Mutating a nanobody against a Lin1244/Lin1753-like domain

The nanobody covered a largely helical surface of a Lin1244/Lin1753-like N-terminal domain-containing protein from Eubacteriales. This surface mixed nonpolar and acidic side chains and included a loop near the end of the chain. Every structure and outcome below was computed, and none was measured in a laboratory.

Target sequence: MNKQTLIKNILTIYNKYGVTQEDIEPLIDGSVKDGYTYDRIYFFLQLAITDAYGLDFFWCTASQMAKAFGTSEERMLEIMKEVHDEVVKEEDLDKPFRVPVEVGEKFFMDKGDMVYD

Starting nanobody sequence: QVQLQESGGGLVQAGGSLRLSCAASGYTSKLYIMGWYRQAPGKEREFVAAIFRSGGTYYADSVKGRFTISRDNAKNTVYLQMNSLKPEDTAVYYCAAINYINGKPDYWGQGTQVTVSS

This is the structural model for those sequences.
């Protein structure tokens, strides 16, 4: 994923809530400078908007999460089964599933730098 | 630009309580997790607590069960209720606006001193 595609995808989903490129681009650029991949930024930016605008969940695929966290799709499915009731079948790895905001927050706390020790 | 203003620090006896407040103002505060850090003399600044806009809360092990973070989204204000205070809790307490993408504080308040005497 590149920057233009990331911004396009975010605005396609969230423009209806009033999210603009001007709101998100500085956070994206700062995170790239901090060494984050665009796939990881895409996951956490969706979480940020979901939390900030009071939404219950966002959509993600096992492939997208595997890219964001630098692991296999199979490992990602195991983790999602552990922390999420919705089952993702291996044969449909590109089919989106819901990530509830509280599940996303757990990934942020466990896979980010803030609380992991 | 996010601006953070802490209040509520002071001197308190061991076993006592304090409530810290942090008023946030400025653009883009919606896309930040709010939290508290503290720094004792000669030590590195350490995480204390964080709260998401949805209400999810997270605590350092050293304060779990004694401290409670909360927020008022209408006032854009975050609170830290500190109960059962110990001399070890003596520190400058900083409010922080934590970047939701990278988990790093982008903005800090000036800090408020909390001193717990025996």
């Amino acid at each position: 994923m590149n920057k233009q595609t990331l911004i396009k995808n975010i605005l396609t989903i969230y423009n209806k809530y009033g999210v603009t490129q001007e709101d998100i681009e500085p956070l994206i650029d700062g995170s790239v400078k901090d060494g984050y991949t665009y796939d990881r930024i895409y996951f956490f930016l969706q979480l940020a908007i979901t939390d900030a605008y009071g939404l219950d969940f966002f959509w993600c695929t096992a492939s997208q999460m595997a890219k964001a966290f630098g692991t296999s799709e199979e490992r990602m499915l195991e983790i999602m089964k552990e922390v999420h009731d919705e089952v993702v079948k291996e044969e449909d790895l590109d089919k989106p599933f819901r990530v509830p905001v509280e599940v996303g927050e757990k990934f942020f706390m466990d896979k980010g730098d803030m609380v992991y020790d | 630009q996010v601006q953070l203003q802490e209040s509520g620090g002071g001197l308190v006896q061991a076993g006592g309580s304090l409530r810290l407040s942090c008023a946030a103002s400025g653009y883009t505060s919606k896309l930040y997790i709010m939290g508290w850090y503290r720094q004792a003399p000669g030590k590195e600044r350490e995480f204390v607590a964080a709260i998401f806009r949805s209400g999810g809360t997270y605590y350092a092990d050293s304060v779990k069960g004694r401290f409670t973070i909360s927020r008022d989204n209408a006032k854009n204000t975050v609170y830290l209720q500190m109960n059962s205070l110990k001399p070890e809790d003596t520190a400058v307490y900083y409010c922080a606006a934590i970047n939701y993408i990278n988990g790093k504080p982008d903005y800090w308040g000036q800090g408020t001193q909390v001193t717990v005497s025996s």

Residues are numbered sequentially along each chain, without an antibody numbering scheme. All mutations were in the nanobody's binding loops, CDR1 to CDR3. Each variant was built on and compared with the current lead, initially the starting sequence.

The mutation G56R replaced a CDR2 glycine that only grazed target Glu105. The variant was a better predicted binder and became the current lead. Arg56 packed against Glu105 and formed a salt bridge with it, suggesting that a long, positive side chain could use an acidic partner that glycine could not.

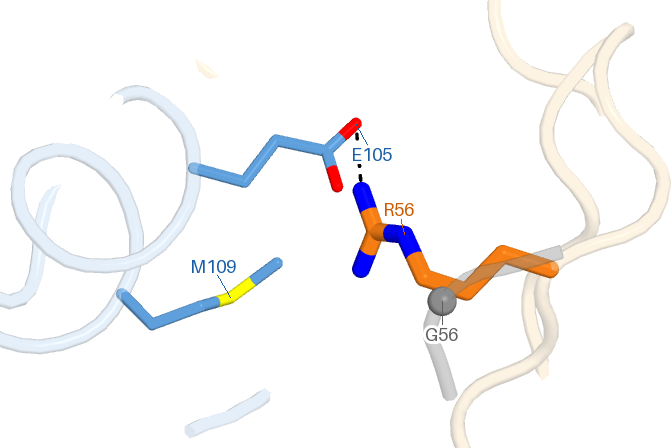
G56R beside target Glu105 and Met109, with the old side chain in gray, the new one in orange and target residues in blue. Each close-up shows one of several predicted models, with close polar atoms joined by dashes; a bond that most other predictions lack is treated as absent in the text.

Y27S, L31K and Y32E were made together in CDR1. Tyr27 had rested on target Glu22, Leu31 on target Ile24, Leu27, Ala48 and Ile49, and Tyr32 on target Leu27. This was a far poorer predicted binder, with no reliable placement on the target. Bringing two charges to a nonpolar patch was a plausible cause, though the three effects could not be separated.

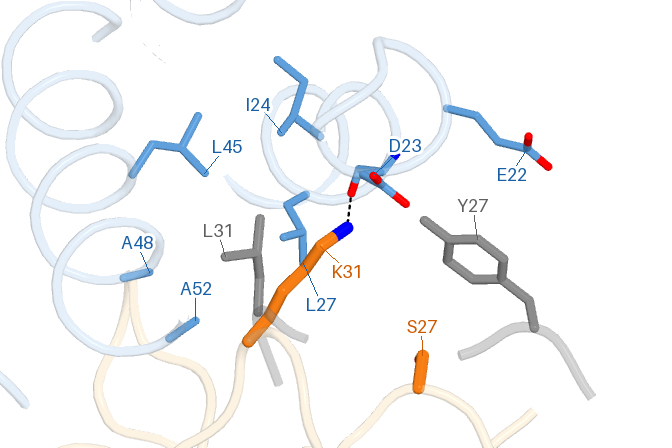
L31K and Y27S with target Glu22, Asp23, Ile24, Leu27, Ala48 and Ala52.

Another variant combined K30I in CDR1 with R56G and Y58N in CDR2. Lys30 had packed against target Tyr53, Arg56 had paired with target Glu105, and Tyr58 had touched target Met109. The combination made a poorer predicted binder. Ile30 reached both Ala52 and Tyr53 on the target, but the salt bridge disappeared and Asn58 found no consistent partner. Undoing G56R probably contributed.

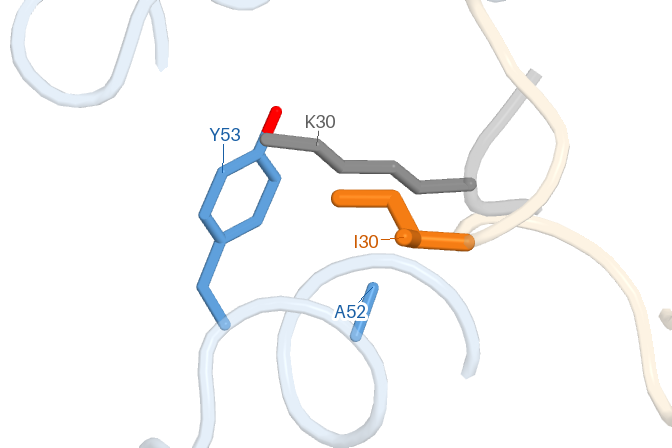
K30I beside target Ala52 and Tyr53.

R56K exchanged the arginine paired with target Glu105 for lysine. Predicted binding was about the same, and the lead retained arginine. Lys56 also made the salt bridge, so positive charge with sufficient reach seemed to matter more than the shape of the charged group.

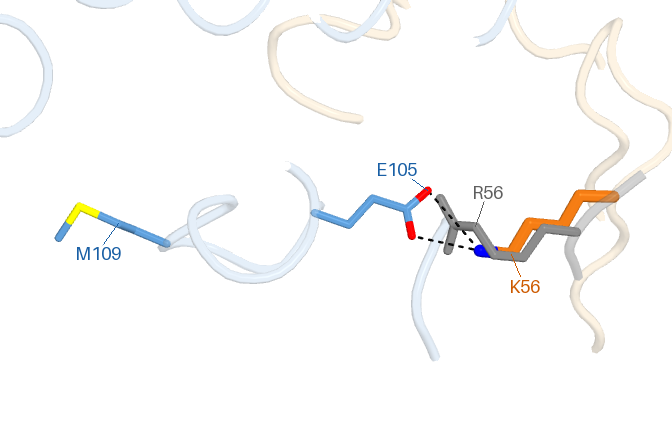
R56K beside target Glu105 and Met109.

L31D changed only the leucine that lay against target Ile24, Leu27, Ala48 and Ile49. The result was a far poorer predicted binder, and its position on the target could not be modelled with confidence. Aspartate is costly to strip of water and probably gained little in return from these nonpolar neighbors. One charged substitution here was enough to disrupt the modelled complex.

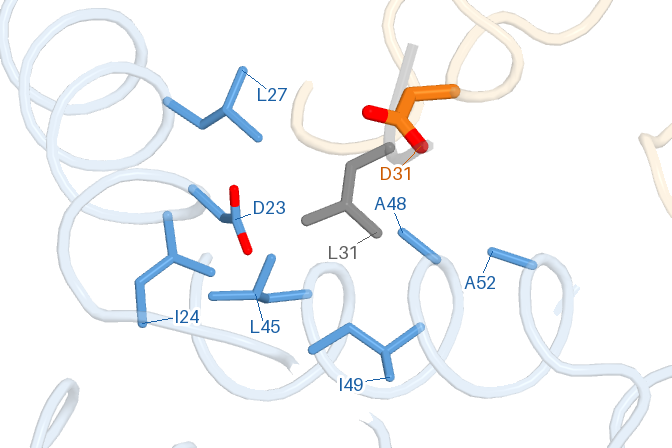
L31D among target Asp23, Ile24, Leu27, Ala48 and Ile49.

In CDR3, Ile101 occupied a pocket lined by target Leu27, Ser31, Tyr36, Ile41, Phe44 and Leu45. The mutation I101F gave a far poorer predicted binder. Phenylalanine touched all the same residues and added a backbone hydrogen bond to Tyr36, but nanobody Asn99 lost its hold on target Leu27, and Lys104 its packing on target Asp34. The larger ring may have fitted only by displacing the surrounding loop.

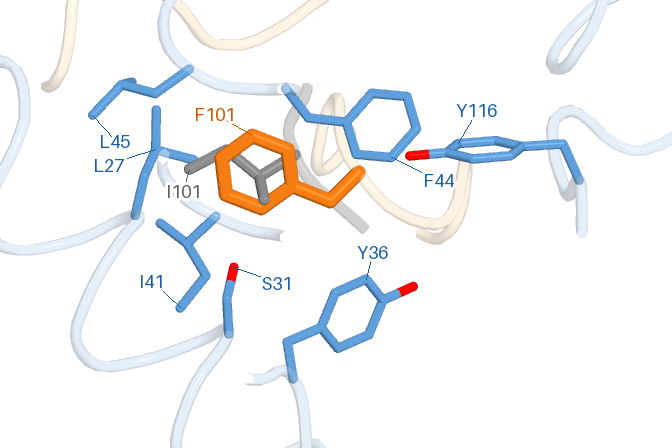
I101F among target Leu27, Ser31, Tyr36, Ile41, Phe44 and Leu45.

Y32F in CDR1 was combined with N102T and G103R in CDR3. Tyr32 had packed on target Leu27, Asn102 had touched target Tyr36 and hydrogen-bonded to Asp34, and Gly103 had skimmed target Phe108, Asp113 and Met114. A better predicted binder emerged, and all three mutations entered the current lead. Phe32 kept the Leu27 contact, Thr102 packed against target Ser31, Asp34 and Tyr36, and Arg103 lay on Phe108 while forming a salt bridge with target Glu105. The added packing or charge pairing may have helped, but no single mutation could be credited.

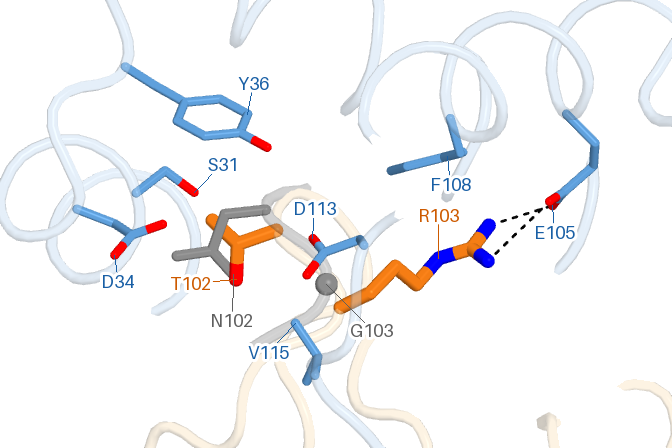
N102T and G103R with target Ser31, Asp34, Tyr36, Glu105 and Phe108.

S29G removed a CDR1 side chain that touched target Asp23 and hydrogen-bonded to its backbone. The variant was an equally good predicted binder and was not carried forward. Gly29 made no lasting contact, while nanobody Leu31 gained one with Asp23. The serine's hydrogen bond appeared dispensable.

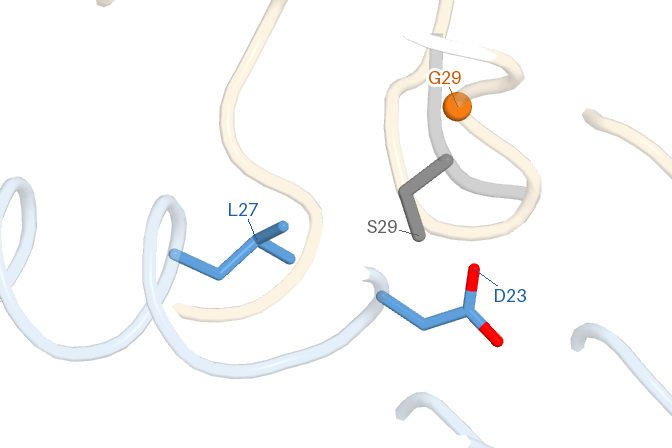
S29G near target Asp23 and Leu27.

F52N replaced a CDR2 ring that, in the current lead, only brushed target Asp51. Predicted binding hardly changed, so phenylalanine stayed. Asn52 hydrogen-bonded to Asp51, but such a bond may do little more than replace those that both groups would otherwise make with water.

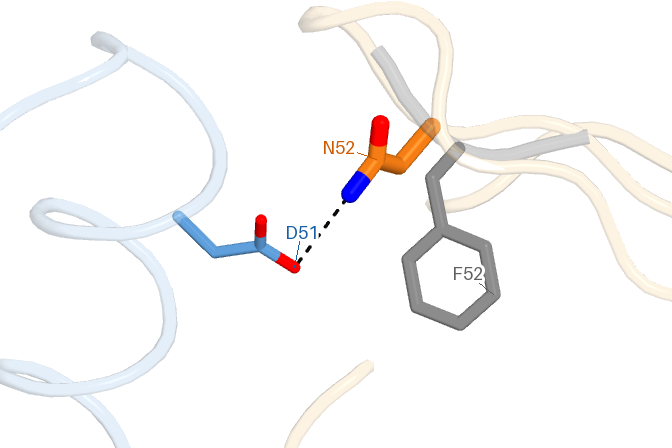
F52N beside target Asp51.

R56S, I101N and D106N were introduced together. Arg56 now formed a salt bridge with target Asp51, Ile101 filled the pocket around target Phe44 and Leu45, and Asp106 in CDR3 lay at the margin near target Pro26 and Gly30. This variant proved a far poorer predicted binder. Ser56 hydrogen-bonded to target Glu105, and Asn106 had no stable contact. Asn101 hydrogen-bonded to target Ser31 but lost Leu27 and Leu45. Both the missing charge pair and the polar amide in a greasy pocket were plausible causes.

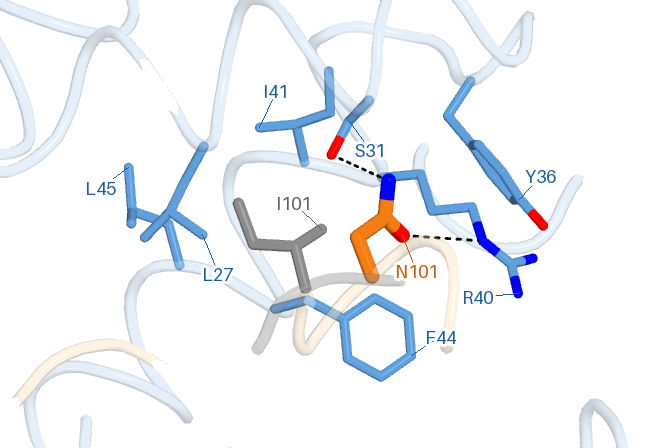
I101N among target Leu27, Ser31, Tyr36, Ile41, Phe44 and Leu45.

I101V shortened by one carbon the side chain that touched target Leu27, Ser31, Tyr36, Phe44 and Leu45. It yielded a comparable predicted binder, and isoleucine was retained. Valine gave up Leu27 and Ser31 but kept the other three contacts. The pocket apparently tolerated a smaller branched, nonpolar residue much more readily than an aromatic ring.

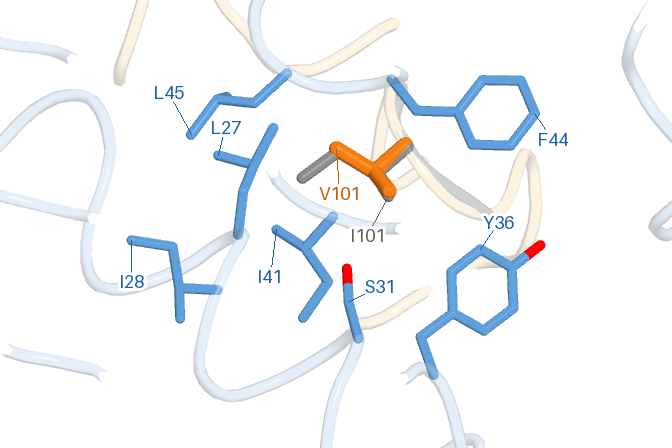
I101V among target Leu27, Ser31, Tyr36, Phe44 and Leu45.

S29E put an acidic residue in place of the serine bonded to the backbone of target Asp23. The variant was neither a better nor a poorer predicted binder, and the lead stood. Glu29 did not settle against the target, while nanobody Thr28 and Leu31 picked up contacts with Asp23, perhaps compensating for the loss.

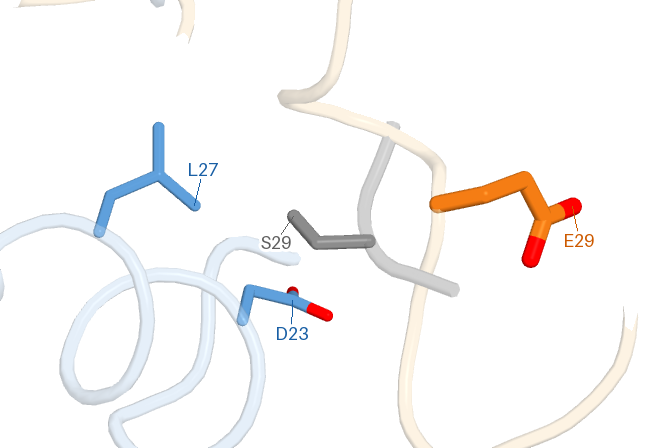
S29E near target Asp23 and Leu27.

R53K altered a CDR2 arginine that rested on target Ala52. The prediction for binding stayed level, and arginine was kept. Lys53 packed against target Ala52 and Tyr53, suggesting that either long side chain could supply this modest contact.

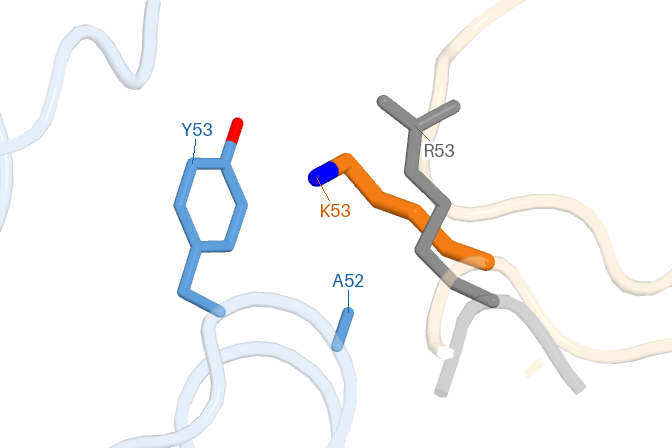
R53K beside target Ala52 and Tyr53.

Tyr100 in CDR3 packed against target Leu47, Ala48 and Asp51 and hydrogen-bonded to Asp51. Y100L produced a poorer predicted binder. Leucine held on to Ala48 alone. Tyrosine probably suited this site because it offered both a broad ring for packing and a hydroxyl for the acid, although the variant did not distinguish the two roles.

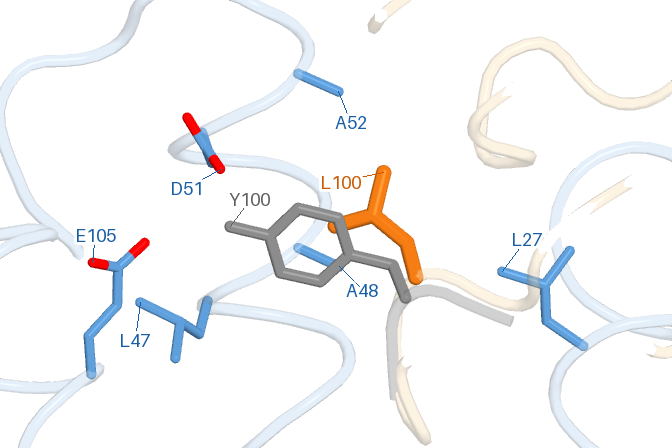
Y100L with target Leu47, Ala48 and Asp51.

N99M replaced the adjacent asparagine, which packed on target Leu27 and hydrogen-bonded to its backbone and to target Ser31. The variant was a far poorer predicted binder. Met99 made only glancing contact with target Leu27, Ser31 and Phe108, and the nanobody shifted. Methionine could not reproduce the amide's hydrogen bonds, which had probably helped hold CDR3 in position.

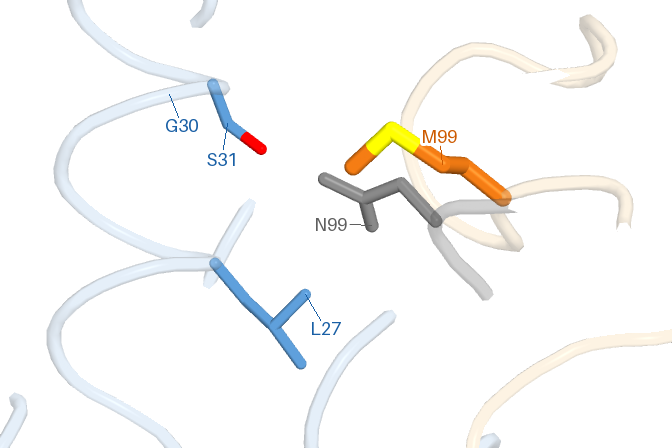
N99M beside target Leu27, Gly30 and Ser31.

P105W changed a CDR3 proline that scarcely reached target Val115. This gave a far poorer predicted binder. Trp105 hydrogen-bonded to the Val115 backbone and packed on target Tyr116, but the nanobody moved, and its Ser29 and Leu31 lost contacts with target Asp23 and Ile24, respectively. Proline may have shaped the loop, or tryptophan may have been too bulky for the original arrangement.

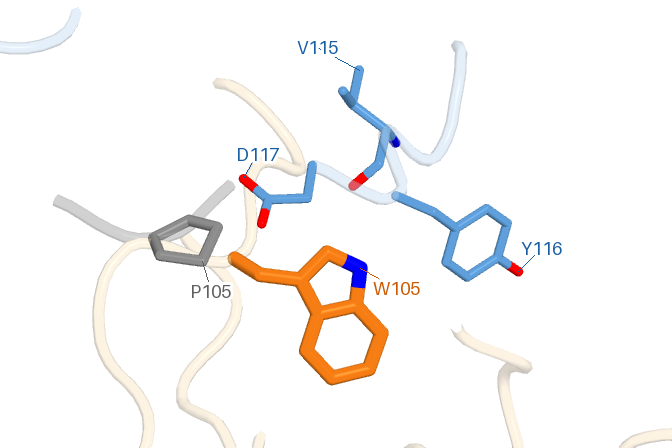
P105W beside target Val115, Tyr116 and Asp117.

I101L, T102G and D106I were combined in CDR3. Ile101 had filled the pocket around target Phe44, Thr102 had packed on target Ser31, Asp34 and Tyr36, and Asp106 had grazed target Pro26 and Gly30. Together they made a far poorer predicted binder. Leu101 remained in the pocket but no longer packed on Ser31 or Tyr36, though it made a backbone hydrogen bond to the latter. Gly102 and Ile106 made only faint contacts. Lost packing and a more flexible loop might have been responsible, but the mutations were not tested individually.

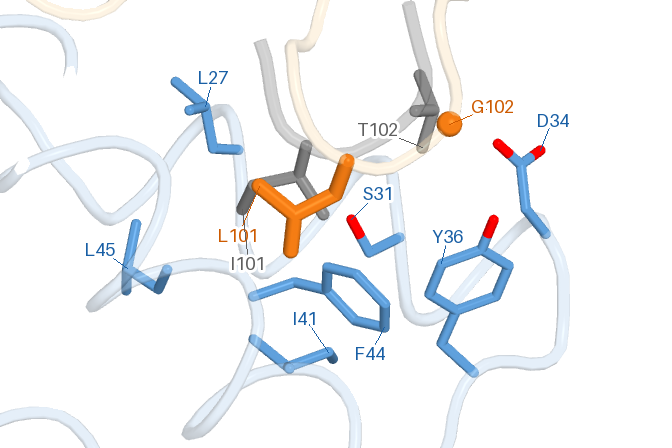
I101L and T102G with target Leu27, Ser31, Asp34, Tyr36, Phe44 and Leu45.

S29D substituted aspartate for the serine that hydrogen-bonded to the backbone of target Asp23. An equivalent predicted binder resulted, leaving the lead unchanged. Like glycine and glutamate, Asp29 had no persistent target contact. A charge was probably harmless here because it could stay in water, unlike one at nanobody position 31.

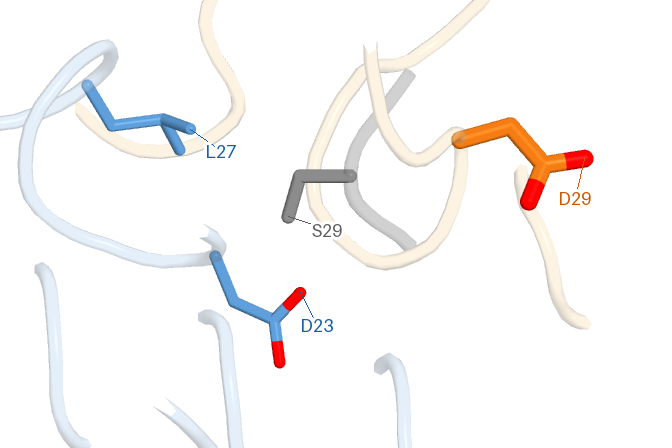
S29D near target Asp23 and Leu27.

R103N replaced the arginine that paired with target Glu105 and packed on target Phe108. The variant was a better predicted binder and became the current lead. Asn103 hydrogen-bonded to target Tyr116 and the backbone of Asp110, and packed against Lys111, Met114 and Tyr116. Nanobody Phe47, Ala50 and Phe52 also gained contacts with this target loop. The compact amide seemed to fit the loop well enough to outweigh the lost salt bridge.

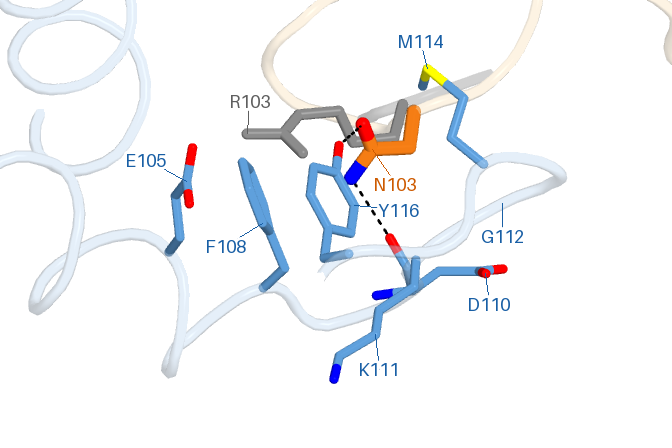
R103N with target Glu105, Phe108, Asp110, Lys111, Met114 and Tyr116.

This lead was the best design overall. It carried Y32F, G56R, N102T and G103N relative to the start and was a far better predicted binder, with a confidently modelled interface.

Final nanobody sequence: QVQLQESGGGLVQAGGSLRLSCAASGYTSKLFIMGWYRQAPGKEREFVAAIFRSGRTYYADSVKGRFTISRDNAKNTVYLQMNSLKPEDTAVYYCAAINYITNKPDYWGQGTQVTVSS

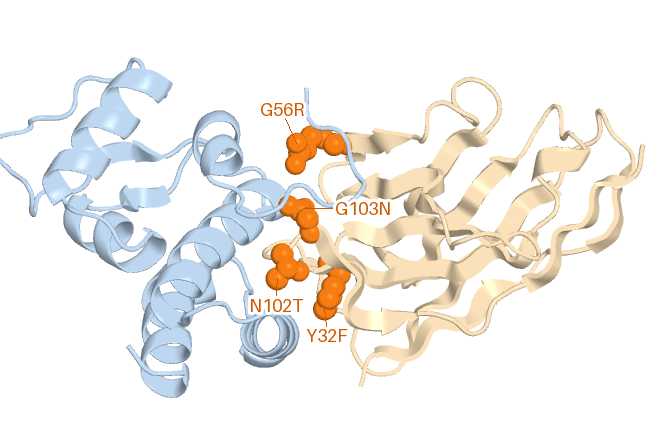
The final complex, with the target in pale blue, the nanobody in pale orange and side chains that differ from the start as orange spheres.

Against this target, the predictions favored an interface centered on CDR3. They called for Asn99 to hydrogen-bond to target Leu27 and Ser31, Tyr100 to cover target Leu47, Ala48 and Asp51, and isoleucine or valine at 101 to fill the pocket around target Phe44. Asparagine at 103 suited the target loop from Asp110 to Tyr116. Outside CDR3, they favored nonpolar Leu31 against target Leu27 and Ile49, and a long, positive side chain at 56 near target Asp51 and Glu105. Phe32 and Thr102 were supported only as part of a combination, while nanobody positions 29, 52 and 53 tolerated the substitutions tried.

The predictions argued against a charge at nanobody position 31, a large ring at 101 or 105, and nonpolar replacements that removed the hydrogen bonds at 99 or 100. They favored new contacts only when the rest of the interface largely stayed in place.